# Recognizing the Veg protein with an antibody Fv

A surface that mixes charged side chains, exposed backbone and small nonpolar patches poses a chemical problem. A binder must cover the nonpolar parts while replacing the hydrogen bonds that polar groups would otherwise make with water. Here that surface belongs to the Veg protein of Eubacteriales, and the binder is an antibody Fv. Every structure and binding effect described comes from prediction rather than measurement.

Target sequence: MEKVKTIASIKNDIQRHVGEKVTLKANGGRKKILVNDGIIDSVYPSIFVIRLKNDTQRTVTYSYSDVLTKTVQLVFPARI

Starting design: VH: QVQLVESGPGRVKPSQTLSLTCTVSGDSGSIDDYYWNWIRQPAGKELEWIGRIYDGEFPRYNPSLKSRVTISVDRSKNEFSLTLNSVTAADTAVYFCGRTVRPTRLAYWGQGTLVTVSS VL: AIQMTQSPSTLSASVGDRVTITCRASQDVNSLLAWYQQKPGKAPKLLIYDADTLQSGVPTRFSGSGSGTEFTLTISSLQPDDFASYYCQQSNGGTTFGRGTKVEIK

The predicted pose of the binder on its target:
């Protein structure tokens, strides 16, 4: 059976990457996928904040549920 | 080993702009993939984080100083800098630069440089 | 901005004492907290990062604990080299230092 992702496992994964680069992919509507680069800025019990690359005064906030439901997908750069 | 050295004027007059440079040497490290920090400490007082820039692209500033501070990178010289506008005597402090990969692990500090704001 | 309340501000102790220093954050900082030692005229030295991870080369008598909003630095048996000032630092988002704790000889 496939491994089941949980809110706790998603939270732990995101928290390990605080301060690191991330690519976020979110549904932009009408079959568009919006792709943005940023940094995991801060983490909280239910939500996390990404600071965007091209406008560092802008942040976006997602819940860990948003990741679970794939409302947003996070891609971290490979670590060597 | 990486070495960080602060440089700039030791004295700045009130209302003028304080400018400091941190020169990075030793390690083959580039400016990219690191957090470059400025921190200050008035004599006998606590450490105050001024701000940082990650990867030359992602500045973040202490809210209490944000209106007066700029941190920038010069990749060609392997340097990063601090500009603090409209200084007063309250800006007299030892200024440190620092490097880290993660914000909570500031293991590399310069020796510090004293800047006095006086007439 | 996240405020850090560090206590005590000054602590008198003898060599061999167990020393405990506390930092409390105004908001959840997860485990994004570091501890530094600073001696007069010197740059701070990193002791602990990510709340409980010992920096390489730091004696094992230093330890950190906590998460969320309350954190503790412990020196299990104070040595003469440990009389110094200690600072906590959070980095959940921006960065904030505590106001410091001066550990003095009794």
């Amino acid at each position: 059976m496939e491994k089941v992702k949980t809110i706790a496992s998603i939270k732990n994964d995101i928290q390990r990457h605080v301060g690191e680069k991330v690519t976020l992919k979110a549904n932009g509507g009408r079959k568009k996928i919006l792709v943005n680069d940023g940094i995991i800025d801060s983490v909280y019990p239910s939500i996390f904040v990404i600071r965007l690359k091209n406008d560092t005064q802008r942040t976006v906030t997602y819940s860990y549920s948003d990741v679970l439901t794939k409302t947003v997908q996070l891609v971290f750069p490979a670590r060597i | 080993q990486v070495q960080l050295v602060e440089s700039g004027p030791g004295r700045v007059k009130p209302s003028q702009t304080l400018s400091l440079t941190c020169t990075v040497s030793g390690d083959s490290g580039s400016i990219d993939d690191y957090y470059w920090n400025w921190i200050r400490q008035p004599a006998g007082k606590e450490l105050e984080w001024i701000g940082r820039i990650y990867d030359g692209e992602f500045p973040r500033y202490n809210p209490s100083l944000k209106s007066r501070v700029t941190i920038s990178v010069d990749r060609s010289k392997n340097e990063f800098s601090l500009t603090l506008n409209s200084v007063t005597a309250a800006d007299t402090a030892v200024y440190f630069c620092g490097r880290t990969v993660r914000p909570t692990r500031l293991a590399y500090w310069g020796q510090g440089t004293l800047v006095t704001v006086s007439s | 901005a996240i405020q850090m309340t560090q206590s005590p501000s000054t602590l008198s102790a003898s060599v061999g004492d167990r020393v405990t220093i506390t930092c409390r954050a105004s908001q959840d900082v997860n485990s994004l907290l570091a501890w530094y030692q600073q001696k007069p005229g010197k740059a701070p030295k990193l002791l602990i990062y990510d709340a409980d991870t010992l920096q390489s080369g730091v004696p094992t008598r230093f330890s950190g604990s906590g998460s969320g909003t309350e954190f503790t630095l412990t020196i299990s048996s104070l040595q003469p080299d440990d009389f110094a000032s200690y600072y906590c630092q959070q980095s959940n988002g921006g960065t904030t230092f505590g106001r410091g704790t001066k550990v003095e000889i009794k």

The prefixes H: and L: mark the binder's heavy and light chains, and unprefixed residues belong to the target. Numbering is sequential along each chain. Each variant is built on, and compared with, the best so far, called the working design.

## 1. H:P103A

H:Pro103, in CDR-H3, rests against Gly19. Replacing it with alanine is predicted to be damaging. The alanine touches Val18 instead, while H:Asp55 loses its packing on Lys21 and L:Asn30 its hydrogen bond to Gln15. Proline's ring may hold the loop in a shape that supports these distant contacts.

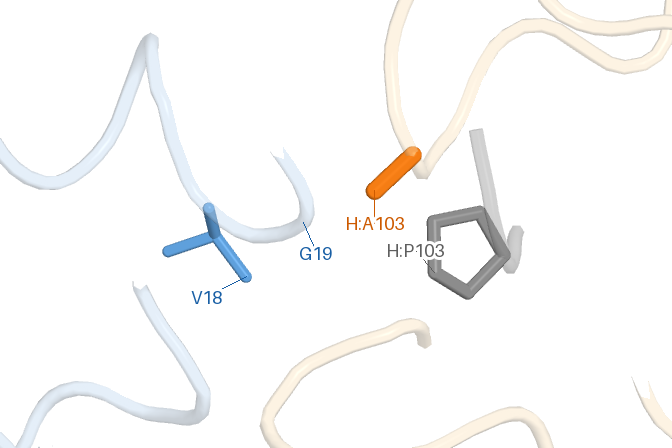
H:P103A beside Val18 and Gly19, with the old side chain gray, the new one orange and target residues blue. Dashes in these pictures mark polar contacts in a single prediction; the text counts only contacts that most of the models share.

## 2. L:N30S

In CDR-L1, L:Asn30 hydrogen-bonds to Gln15 and packs against both it and Val43. The serine variant ranks better and becomes the working design. Serine keeps the hydrogen bond without the packing, which suggests that a compact polar group is all this position needs.

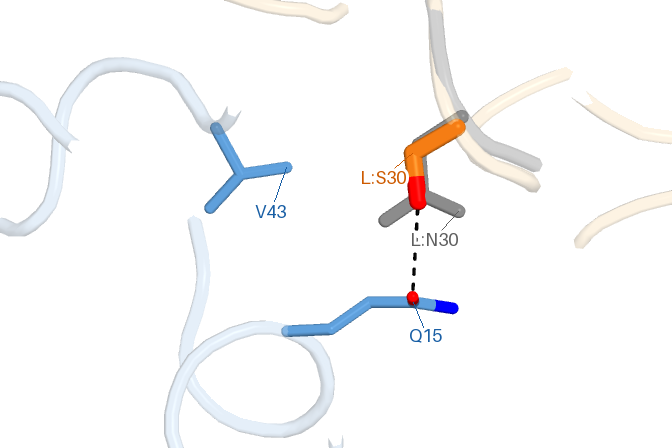
L:N30S with Gln15 and Val43.

## 3. H:Y35N

H:Tyr35 of CDR-H1 lies against Gly19 and hydrogen-bonds to its backbone. Asparagine is predicted to be advantageous and is carried forward.

The hydrogen bond survives without the ring. H:Tyr54 and H:Val101 now pack on Glu20, and H:Arg102 on Arg16, although H:Asp55 releases Lys21 and L:Asp28 eases off Pro45. The smaller side chain probably lets neighboring loops settle closer to the target.

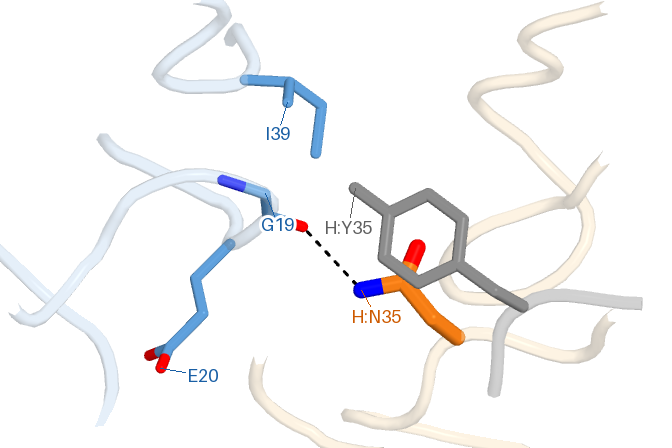
H:Y35N near Gly19, Glu20 and Ile39.

## 4. H:P59T

H:Pro59, in CDR-H2, only grazes Thr56. Threonine is predicted to be tolerated, with no real gain, so proline stays. The new residue hydrogen-bonds to Arg51 through its backbone. H:Asp55 forms salt bridges with Lys21 and Lys53, but H:Glu57 loses its own with Lys53, and the changes appear to cancel.

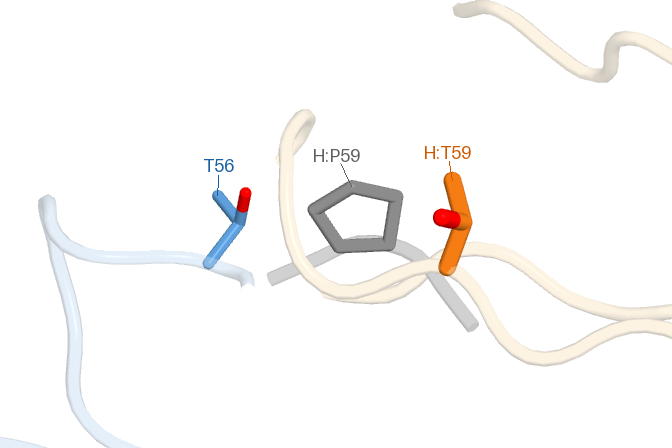
H:P59T next to Thr56.

## 5. H:R60K

H:Arg60 of CDR-H2 forms a salt bridge with Asp41 and packs against the like-charged Arg51. With lysine, the rank is essentially unchanged, and arginine is retained. Lysine reproduces both the attraction and the potential repulsion, so either cation seems to serve.

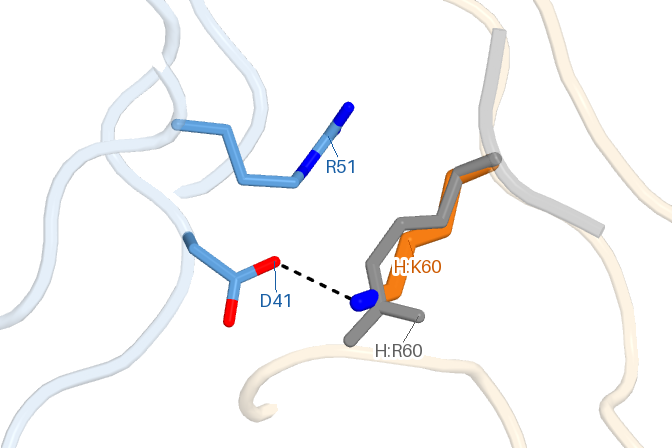
H:R60K with Asp41 and Arg51.

## 6. H:R60K + L:L32F + L:N92F

The lysine mutation returns alongside two light-chain phenylalanines. H:Arg60 pairs with Asp41, and L:Leu32 of CDR-L1 packs on Gln15 and Val18. In CDR-L3, L:Asn92 touches Ser42 and hydrogen-bonds to the Val43 backbone.

This variant ranks far worse and is discarded. No reliable binding pose emerges, so its contacts cannot be read. Since lysine alone is tolerated, suspicion falls on the rings, which add bulk and remove a hydrogen-bonding side chain.

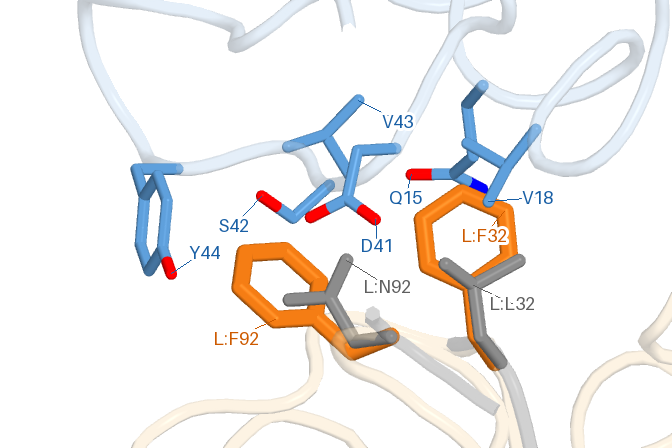
L:N92F and L:L32F, overlaid on the working design's pose, near Gln15, Val18, Ser42 and Val43.

## 7. H:Y54L

H:Tyr54, in CDR-H2, covers Glu20, Lys21 and Ile39. Leucine ranks about level with it and is not adopted. It packs on the same residues, and H:Asp55 regains its salt bridge with Lys21. Nonpolar bulk apparently matters more here than aromaticity or a hydroxyl.

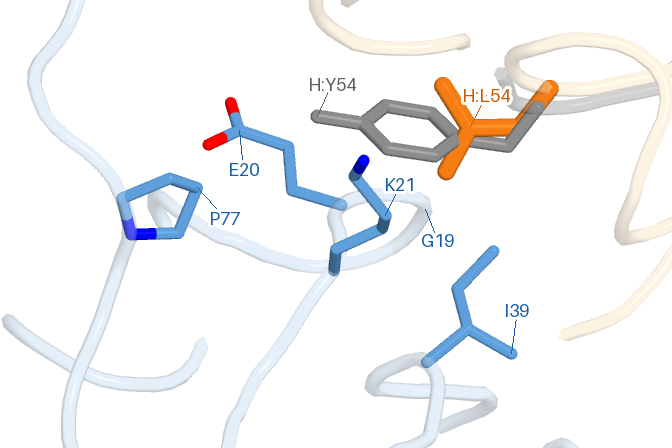
H:Y54L among Glu20, Lys21 and Ile39.

## 8. L:S31T

L:Ser31 of CDR-L1 makes only glancing contact with Gln15. The change to threonine is predicted to be neutral, leaving the working design as it is. Threonine does hydrogen-bond to Gln15, but such a bond may be worth little more than the one to water that it replaces.

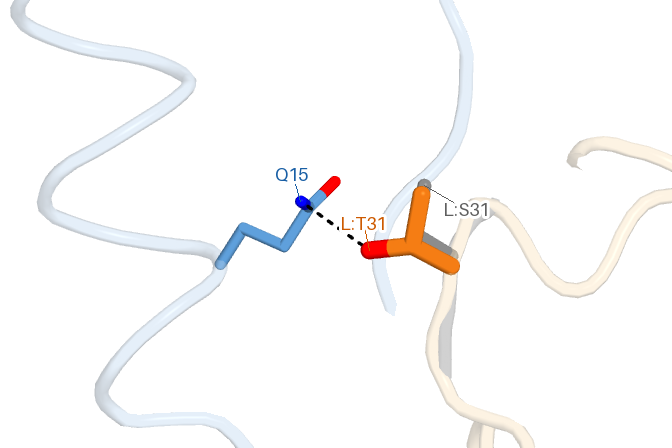
L:S31T beside Gln15.

## 9. H:P59S

Serine now replaces H:Pro59 at its faint contact with Thr56. The rank hardly moves, and proline again stays. Like threonine, serine offers a backbone hydrogen bond to Arg51. H:Tyr54 bonds to the Lys21 backbone and H:Asp55 pairs with that residue's charge, while H:Glu57 loses Lys53. The loop seems to have several comparable polar arrangements.

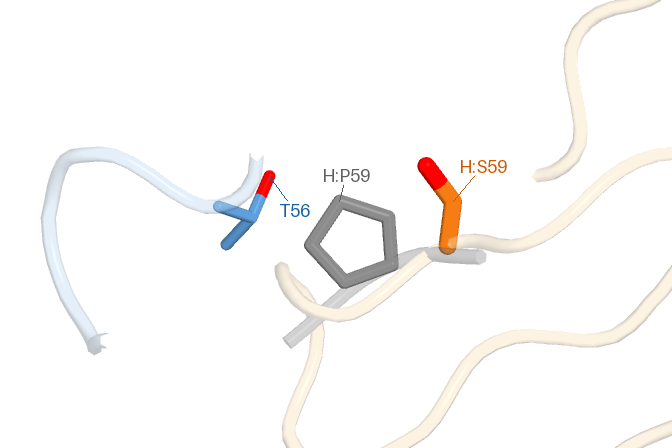
H:P59S next to Thr56.

## 10. H:R102H

In the working design, H:Arg102 of CDR-H3 packs on Arg16, hydrogen-bonds to its backbone and sits near the positive Arg79. Histidine is predicted to be tolerated without benefit and is not kept. It still packs on Arg16 but bonds to the Gln15 backbone. H:Pro103 also reaches Val18, and L:Ser31 bonds to Gln15. A full positive charge thus looks dispensable here.

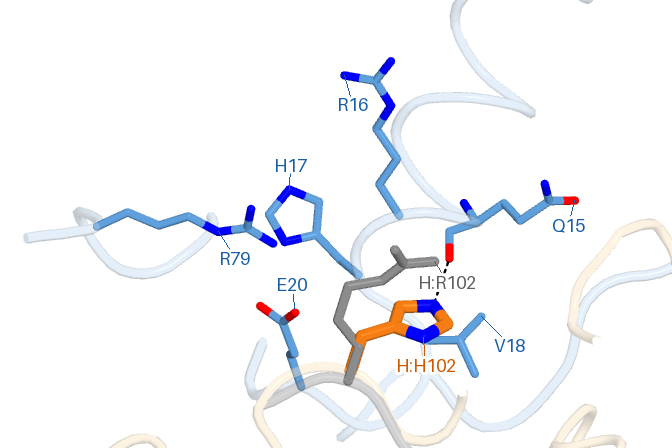
H:R102H with Gln15, Arg16, Glu20 and Arg79.

## 11. L:L32F

Phenylalanine is now the only mutation, replacing L:Leu32 against Gln15 and Val18. The variant ranks lower, and leucine remains. The ring keeps those contacts and adds Val43, so lost contacts do not explain the result. A flat, rigid group may simply fit less well. This cost could account for part of the larger drop in variant 6.

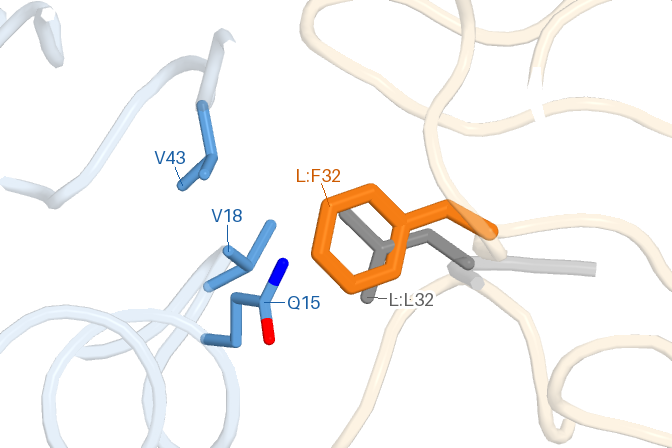
L:L32F against Gln15, Val18 and Val43.

## 12. H:Y34F + L:S31G + L:N92K

H:Tyr34 of CDR-H1 has no consistent target contact, L:Ser31 brushes Gln15, and L:Asn92 engages Ser42 and the Val43 backbone. The combination is predicted to be severely damaging and is dropped. It yields no dependable pose, and no mutation can be singled out. As in variant 6, L:Asn92 is replaced, which hints that its hydrogen bond matters.

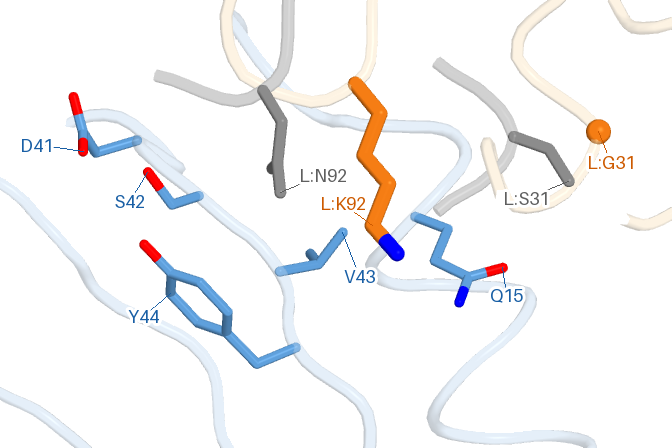
L:N92K and L:S31G near Gln15, Asp41, Ser42 and Val43.

## 13. H:R102N + L:L32Y + L:S91D

H:Arg102 holds Arg16, L:Leu32 covers Gln15 and Val18, and L:Ser91 of CDR-L3 lies at the edge of Val18. Mutating them together ranks much lower, so the working design stands. The pose is too uncertain to interpret. Tyrosine may repeat phenylalanine's poor fit, and aspartate would put a charge beside nonpolar Val18, but their effects cannot be separated from the asparagine's.

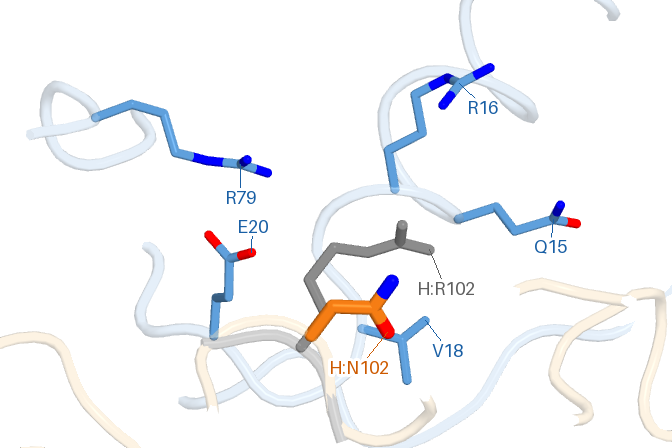
H:R102N, overlaid on the working design's pose, near Arg16, Glu20 and Arg79.

## 14. H:Y54D

Aspartate takes the place of H:Tyr54 over Glu20, Lys21 and Ile39. The predicted damage is large, and tyrosine is kept. Aspartate still touches Ile39 and gains a salt bridge with Arg51, but it leaves Glu20 and Lys21, and H:Val101 also loses Glu20. Given that leucine is tolerated, the likely costs are lost nonpolar cover and the stripping of water from a carboxylate.

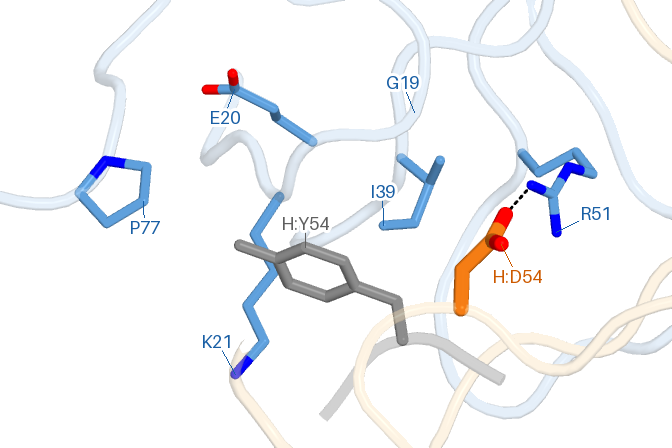
H:Y54D with Glu20, Lys21, Ile39 and Arg51.

## 15. H:T104P + L:D28L + L:S31T

H:Thr104 in CDR-H3 makes no lasting contact with the target. In CDR-L1, L:Asp28 skims Tyr44 and Pro45, and L:Ser31 skims Gln15. This variant ranks higher and becomes the working design.

H:Pro104 packs on Arg16 and Val18, L:Leu28 packs on Pro45, and L:Thr31 hydrogen-bonds to Gln15. H:Arg102 gains packing and a hydrogen bond at His17 and a salt bridge with Glu20, while H:Val101 leaves Glu20 and H:Pro103 leaves Gly19. Because L:S31T is neutral alone, the gain plausibly involves the new nonpolar contacts or a stiffer CDR-H3, though neither of the other mutations is tested separately.

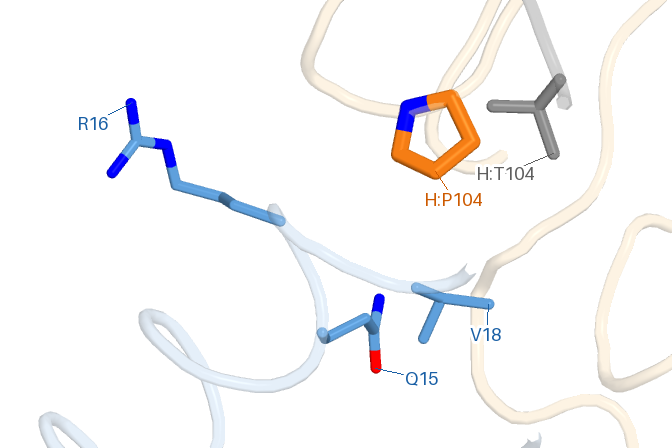
H:T104P near Gln15, Arg16 and Val18.

## What the target asks of a binder

The best design overall carries H:Y35N + H:T104P + L:D28L + L:N30S + L:S31T. It ranks far above the start, and its interface is predicted with confidence.

Final design: VH: QVQLVESGPGRVKPSQTLSLTCTVSGDSGSIDDYNWNWIRQPAGKELEWIGRIYDGEFPRYNPSLKSRVTISVDRSKNEFSLTLNSVTAADTAVYFCGRTVRPPRLAYWGQGTLVTVSS VL: AIQMTQSPSTLSASVGDRVTITCRASQLVSTLLAWYQQKPGKAPKLLIYDADTLQSGVPTRFSGSGSGTEFTLTISSLQPDDFASYYCQQSNGGTTFGRGTKVEIK

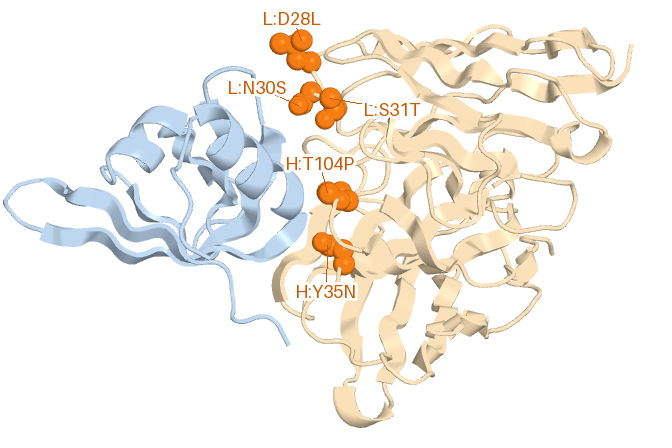
The whole final complex, with the target pale blue, the binder pale orange and side chains that differ from the start as orange spheres.

The predictions favor compact polar residues at H:35, for the Gly19 backbone, and at L:30, for Gln15. They favor nonpolar cover elsewhere: tyrosine or leucine at H:54 over Ile39 and its neighbors, leucine at L:32 over Val18, and proline at H:103. Proline at H:104 and leucine at L:28 are supported only as part of a combination.

The modelled interface also rests on a cation at H:60 for Asp41, H:Glu57 for Lys53, H:Phe58 against Gly38 and Ile39, and L:Asn92 and L:Gly93 along the backbone of Val43 and Asp41. Of these, only H:60 is varied alone. There is some latitude at H:59, H:102 and L:31.

The predictions discourage aspartate at H:54, an aromatic ring at L:32 and, less certainly, replacing L:Asn92. On this surface, an added hydrogen bond or salt bridge does not by itself improve predicted binding, and side chains sized to the available space appear to count for more.